Mutating a minibinder against a putative bacterial NAD(P)H nitroreductase

Target, a putative NAD(P)H nitroreductase: MKDVYTGKPCAEMLEYLLRRRSAKAVDMIAPGPDKGQMKQMLSAAMRVPDHGKTAPFYFLVFEGEARDRVAAIIAEAYGRNNPDDKPKKAIEAGEKFMQAPTVVAVIYRARKAKHPLWEQIMSVGAACQNLLLAANALGFAAQWLSRWYAYDEHVRAGLGLDGRDVVAGFIHLGTPPKKPEAERDRPDYDVLVTYWDGPSDIKKGDDAYDREKFSLPELGYNIQG

Starting binder: MKLSKKEIKKKFASFYAELKKEKGGDVSRASILEDFEKRFKNSSDTDRKFVKFIVNREYFKRN

Predicted starting complex, target first:
């Protein structure tokens, strides 16, 4: 077992974080990762801060005809949800799942813990991002998608998920396209960063969610207490 | 015999060609689906969805 890094400089890593952008799943081509590469990138994905060591995730890997089988489940759910749409629309909805040669579902599975449950959700988000970075490090394009079917009851049941499982994302993986993606607008440092010297004049960006406010107790702060 | 996309496509191509010859070139998606539903009526729900999906895709490629 090698020593861990506890702040060892890595300028290439910073440059990558400042410049990376997902390729579109539709532009990815074969091959996807082999089994050894998949083990490397999922091992990296699991290596995230995880308060209470709950491991609040698991992973489903779809290759080959497994993608077609999930696409069929999605197509059926689409038709069920949109009975007046042409049958071809349902097929097209399912086909989106087969765009990349490999798909990984990252599943949040709520674990019993003393700490707020929303911290488990943050750990799962970190795992998704680490998967993107690890895939890129191995030479693969990666795109984190959800789409409507990540939330659909029938699709979730068809995948074998139970009541405590939530799809955090479908990470599409493949050989990158030759033409890189164009850059897009990024958040503005000057409107989101304050060097705090008191509760006044904090830069908060745009207005908060206008329907209702979140409460940290609602997100699990009071489960144990 | 395990159910594969390749085998379903092969069965579709043969059946579609036969129907197109019989019907003078006018082949109904509903007729093909009805036939394939019959052929796979004893298959699992997952397999029936898979068959239906592949059959529809093959039909729309030709129509």
């Amino acid at each position: 077992m090698k020593d861990v890094y506890t702040g060892k400089p890595c300028a290439e890593m910073l440059e990558y974080l400042l410049r990376r952008r997902s390729a579109k799943a539709v532009d990815m081509i074969a091959p996807g990762p082999d089994k050894g590469q998949m083990k490397q990138m999922l091992s990296a994905a699991m290596r995230v801060p995880d308060h209470g060591k709950t491991a609040p995730f698991y992973f489903l890997v779809f290759e080959g005809e497994a993608r077609d089988r999930v696409a069929a489940i999605i197509a059926e759910a689409y038709g069920r949800n949109n009975p007046d749409d042409k049958p071809k629309k349902a097929i097209e909805a399912g086909e989106k799942f087969m765009q990349a040669p490999t798909v990984v579902a990252v599943i949040y599975r709520a674990r019993k813990a003393k700490h707020p449950l929303w911290e488990q959700i943050m750990s799962v988000g970190a795992a998704c991002q680490n998967l993107l970075l690890a895939a890129n490090a191995l030479g693969f394009a990666a795109q984190w998608l959800s789409r409507w079917y990540a939330y659909d009851e029938h699709v979730r049941a068809g995948l074998g998920l139970d009541g405590r499982d939530v799809v955090a994302g479908f990470i599409h993986l493949g050989t990158p396209p030759k033409k890189p993606e164009a850059e897009r607008d990024r958040p503005d440092y000057d409107v989101l960063v304050t060097y705090w010297d008191g509760p006044s004049d904090i830069k908060k960006g745009d207005d908060a969610y206008d329907r209702e406010k979140f409460s940290l107790p609602e997100l699990g702060y009071n489960i144990q207490g | 015999m395990k159910l594969s996309k390749k085998e379903i496509k092969k069965k579709f191509a043969s059946f579609y060609a036969e129907l197109k010859k019989e019907k003078g070139g006018d082949v109904s998606r509903a007729s093909i689906l009805e036939d394939f539903e019959k052929r796979f009526k004893n298959s699992s729900d997952t397999d029936r969805k898979f068959v239906k999906f592949i059959v529809n895709r093959e039909y729309f490629k030709r129509n």

Nothing here has been tested at the bench, so all structures and all effects on binding are a model's predictions.

Trial 1. What does S4A+F60Y do to the starting binder, which is the first parent, or best design so far?

Result: Computed binding goes down. Binder position 4, in a loop, only grazes the target's E65 as either serine or alanine. In helix 3, Y60 keeps the phenylalanine's packing against the target's P87, K88 and I91 and adds a hydrogen bond to the K88 backbone. These contacts do not explain the decline, and neither mutation can be singled out.

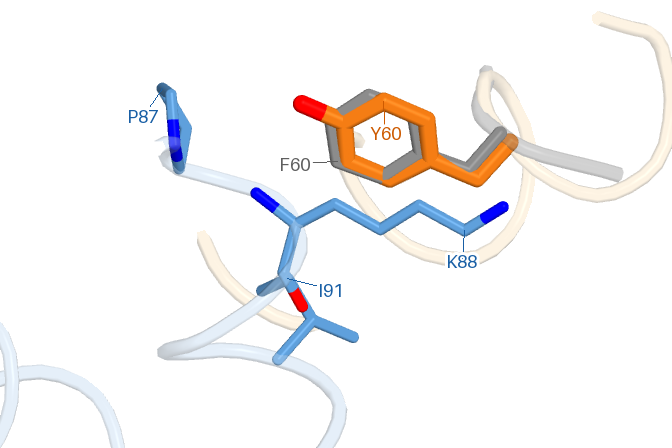
F60Y beside target residues P87, K88 and I91, with the old side chain gray, the new one orange and the target's residues blue. In every panel, a dashed line is a polar contact in that particular model; the text follows the consensus of the predictions, so the two can differ.

Trial 2. How does the same parent fare with K5Q+F60Y?

Result: The pair is predicted to weaken binding. In binder helix 1, Q5 still contacts the target's E65, but a neutral hydrogen bond replaces the lysine's salt bridge to target D68. Y60 again bonds to the target's K88 backbone, this time leaving P87. The binder's F50 gains packing on target E65, while its R57 loses a salt bridge to target E95. Poorer charge pairing is a plausible cause, though the tyrosine may contribute.

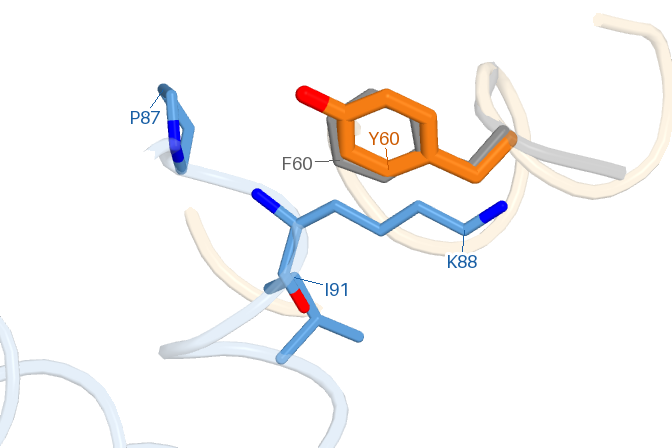
F60Y with target residues P87, K88 and I91.

Trial 3. What follows from F53Y+F60L, both in binder helix 3?

Result: Computed binding drops sharply, and the model cannot place the binder reliably. In the parent, F53 lies against the target's A71, A72, A75, I91, G94 and M98, a largely nonpolar patch, while F60 covers P87, K88 and I91. Adding a hydroxyl to one ring and removing the other ring may disturb too much packing at once.

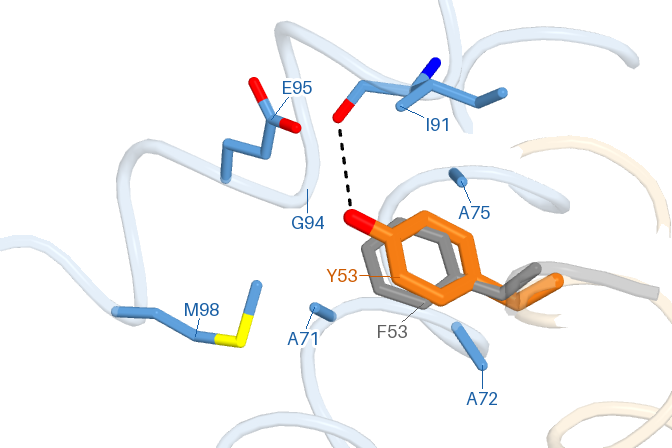
F53Y among target residues A71, A72, A75, I91, G94, E95 and M98.

Trial 4. What is the effect of R29M+F53W?

Result: This variant is predicted to bind more weakly. In binder helix 2, M29 gives up the arginine's packing on target P87. W53 covers the same patch as phenylalanine, extends to the target's E95 and hydrogen-bonds to D68. The salt bridge to target E76 also passes from the binder's K52 to its K49. The larger ring touches more, but it may fit less well, or the lost P87 contact may outweigh it.

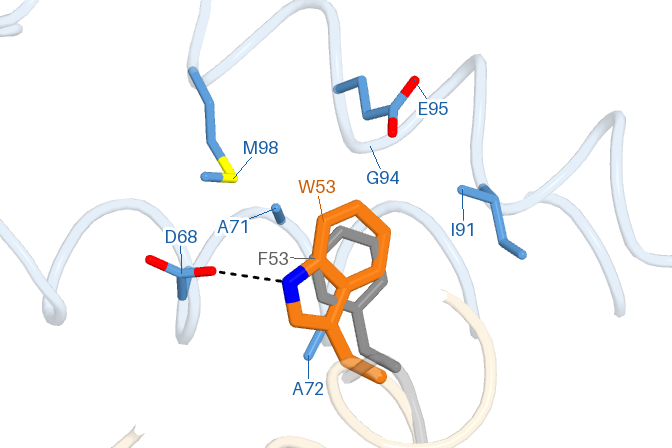
F53W with target residues D68, A71, A72, I91, G94, E95 and M98.

Trial 5. What does F53Y do by itself?

Result: It is predicted to weaken binding. The binder's Y53 keeps most of the ring's packing, loses target G94, and forms hydrogen bonds to the target's E95 and to the backbone at I91 and E95. A hydroxyl must shed water to enter an interface, and the new bonds may not repay that cost on a patch rich in alanine.

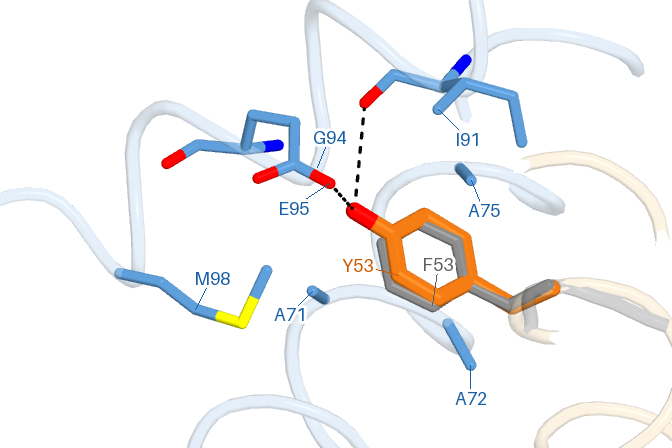
F53Y against target residues A71, A72, A75, I91, G94, E95 and M98.

Trial 6. How does the binder respond to L3E, in the loop near its N-terminus?

Result: Computed binding falls steeply, with no trustworthy bound arrangement. The parent's L3 only brushes the target's E65 and R69, so its contacts say little about why. Glutamate might be repelled by E65, or the leucine might support the binder's own fold.

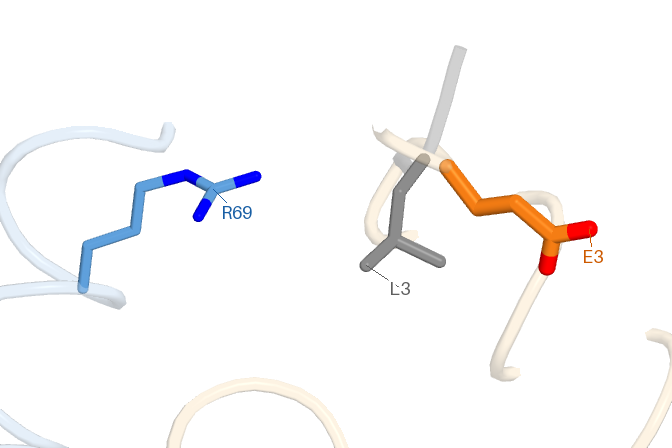
L3E near target residue R69, with the variant superimposed on the parent's pose.

Trial 7. What happens with D47E+F50M in binder helix 3?

Result: The pair is predicted to weaken binding greatly, and the binder's position becomes uncertain. In the parent, D47 forms a salt bridge with the target's R69, and F50 packs on D68 and R69. Glutamate keeps the charge but reaches farther, and methionine replaces a flat ring with a flexible chain. Either could upset the fit around R69.

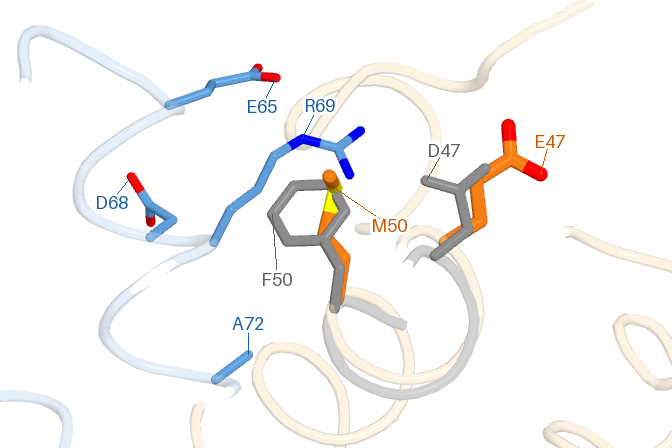
D47E+F50M, overlaid on the parent's pose, with target residues E65, D68, R69 and A72.

Trial 8. Where does T46A+F53L leave the design?

Result: Computed binding goes far down, and no dependable pose emerges. The binder's T46, in helix 3, makes only glancing contact with target R69, whereas its F53 spans the nonpolar patch. Leucine is hydrophobic too, but may be too small to cover that surface. This seems the likelier cause, although T46A is not separated from it.

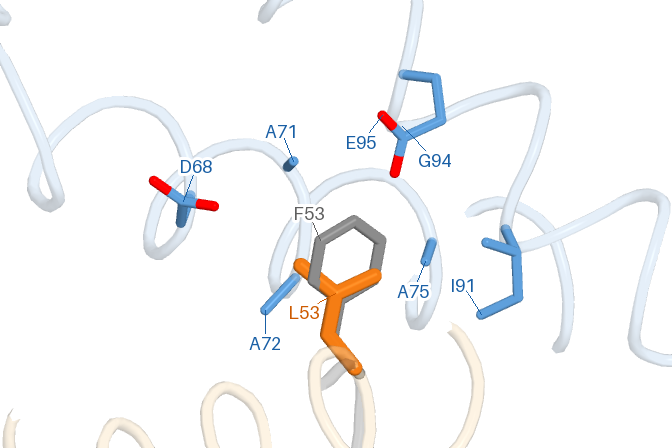
F53L with target residues D68, A71, A72, A75, I91, G94 and E95.

Trial 9. What comes of D47F+F50Y?

Result: A large loss of binding is predicted, and the model settles on no convincing complex. Phenylalanine at binder position 47 cannot form the salt bridge to target R69, and Y50 adds a hydroxyl to the ring that packed on target D68 and R69. Together with trial 7, this suggests an exacting fit here, without showing which position matters more.

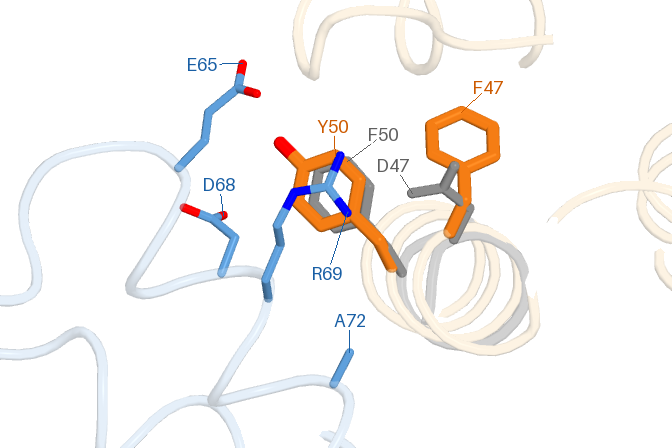
D47F+F50Y, laid over the parent's pose, near target residues E65, D68, R69 and A72.

Trial 10. What does K2M+S4T do in the binder's N-terminal loop?

Result: Computed binding goes up, and this variant becomes the parent. Binder position 2 has no persistent target contact before or after, and T4 grazes the target's E65 just as serine did. The side-chain contacts leave the gain unexplained. Removing a charge or adding a branched residue might settle the loop, but the credit belongs to the pair.

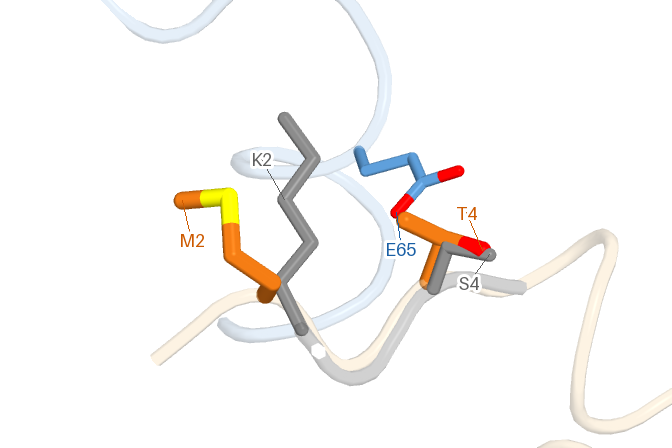
K2M+S4T with target residue E65.

Trial 11. How does the new parent take D47E+F60S?

Result: Binding is predicted to weaken severely, leaving the docking in doubt. E47 lengthens the binder side chain that paired with target R69, and the small, polar S60 removes the ring that lay on the target's P87, K88 and I91. Both ends of the contact along helix 3 probably suffer. D47E has now appeared in two large declines, each time with a second mutation.

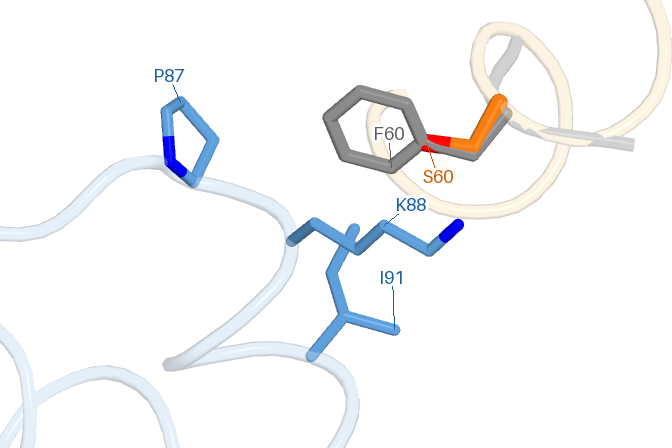
F60S facing target residues P87, K88 and I91.

Trial 12. What is the outcome of L3V+F53P?

Result: Computed binding plunges, and the binder cannot be positioned with any certainty. In this parent, L3 makes a backbone hydrogen bond to target R69, which valine could in principle keep. Proline at binder position 53 both removes the ring from the nonpolar patch and interrupts the backbone hydrogen bonding of helix 3. It is the stronger suspect, though the shorter V3 may also matter.

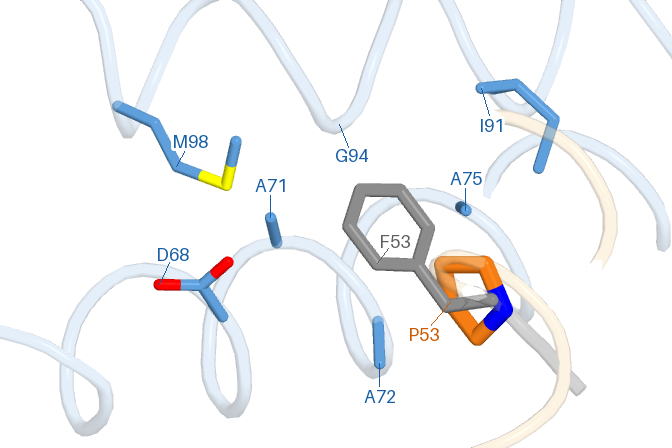
F53P, superimposed on the parent's pose, with target residues D68, A71, A72, A75, I91, G94 and M98.

Trial 13. What does F60L do alone?

Result: The mutation is predicted to weaken binding. The binder's L60 still packs on the target's K88 but no longer reaches P87 or I91. A broad ring apparently bridges these residues in a way that leucine cannot. Both mutations of trial 3 have now lowered computed binding separately, on slightly different parents, which fits their larger joint effect.

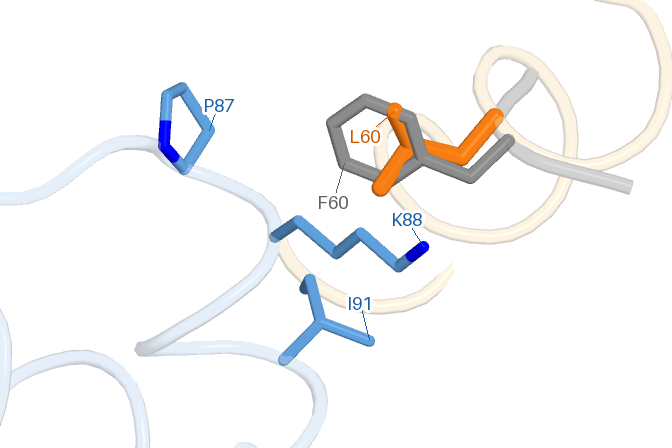
F60L alongside target residues P87, K88 and I91.

Trial 14. How does R29Y, in binder helix 2, affect the complex?

Result: Computed binding goes down a long way. Y29 packs on the target's P87 as arginine did, but elsewhere target R69 loses both its hydrogen bond to the binder's L3 backbone and its salt bridge to the binder's D47. The stiff ring may shift how the binder sits, so that a preserved local contact comes at a distant cost.

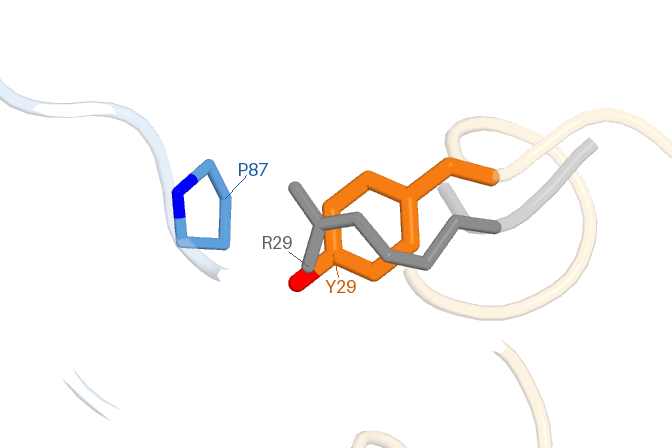
R29Y next to target residue P87.

Trial 15. What happens when binder helix 3 carries K49I?

Result: This mutation is predicted to strengthen binding, and it joins K2M+S4T in the parent. K49 packed on the target's E76 without forming a salt bridge, a role filled by the binder's K52. I49 keeps that packing and adds target A72. A branched hydrophobic side chain probably suits this edge of the nonpolar patch, and the lysine's charge appears dispensable.

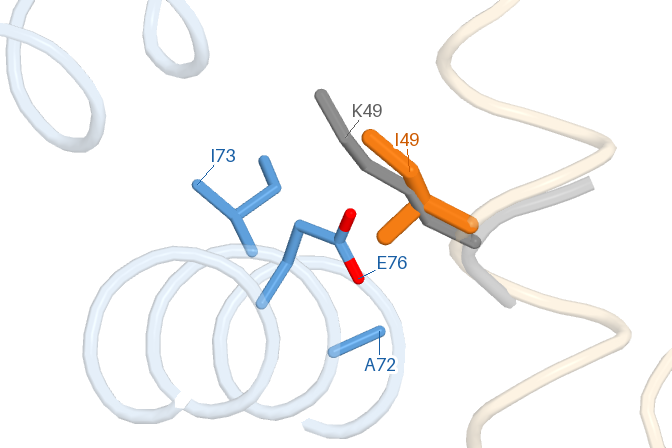
K49I with target residues A72, I73 and E76.

Trial 16. What does K11A+D35V, in binder helices 1 and 2, do to this parent?

Result: Computed binding stays about level, and the parent is retained. Neither position holds a lasting contact with the target, before or after. The binder's R57 picks up packing on target E95, to no evident benefit. These two charges seem to matter little to the modelled interface.

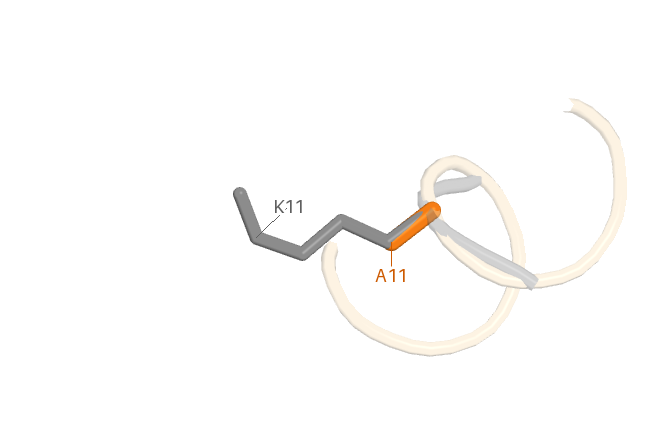
K11A, with no target residue near enough to be drawn.

Trial 17. How does the design fare with N56L+F60L in helix 3?

Result: Predicted binding goes down. The binder's L56 keeps the asparagine's contact with target I91 and adds P87, while L60 again touches only K88. Position 56 thus covers the residues that position 60 vacates, yet this does not make up for the ring. Whether N56L would help alone remains open.

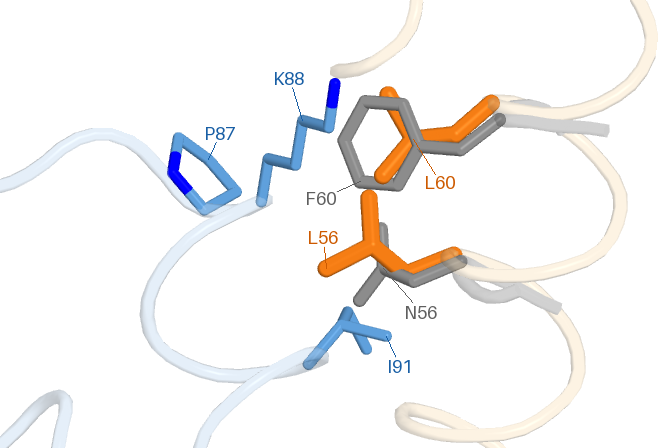
N56L+F60L with target residues P87, K88 and I91.

The best design overall comes from trial 15 and carries K2M+S4T+K49I. It is predicted to bind much more strongly than the starting binder, and its interface is modelled with confidence.

Final binder: MMLTKKEIKKKFASFYAELKKEKGGDVSRASILEDFEKRFKNSSDTDRIFVKFIVNREYFKRN

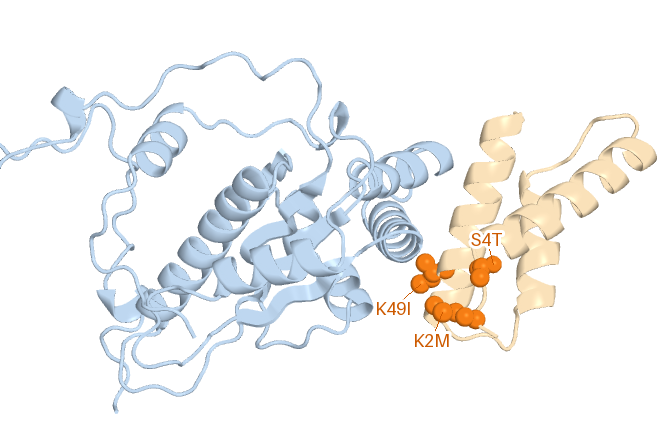
The whole final complex, with the target pale blue, the binder pale orange and the side chains that differ from the start as orange spheres.

On this helical face of the target, the predictions favor a nonpolar center presented by binder helix 3. They favor phenylalanine at position 53, over the target's A71, A72, A75, I91 and M98, and at position 60, across P87, K88 and I91. Isoleucine at 49 extends the packing to target A72, F50 rests on target D68 and R69, and N56 lies against target I91.

Around that center, the favored design matches the target's charges. The binder's K5 pairs with D68, its R57 with D68 and E95, its K52 with E76, and its D47 with R69. The predictions also favor keeping the binder's R29 against target P87 and its L3 in the loop, with M2 and T4 taken together.

They argue against tyrosine at 53, leucine at 60, tyrosine at 29 and glutamate at 3, each of which lowers computed binding alone. The other replacements at 5, 47, 50, 53 and 60 are disfavored only as parts of pairs. Extra hydrogen bonds from the aromatic positions never accompany a predicted gain, so the model favors close nonpolar packing there, with the surrounding salt bridges left intact.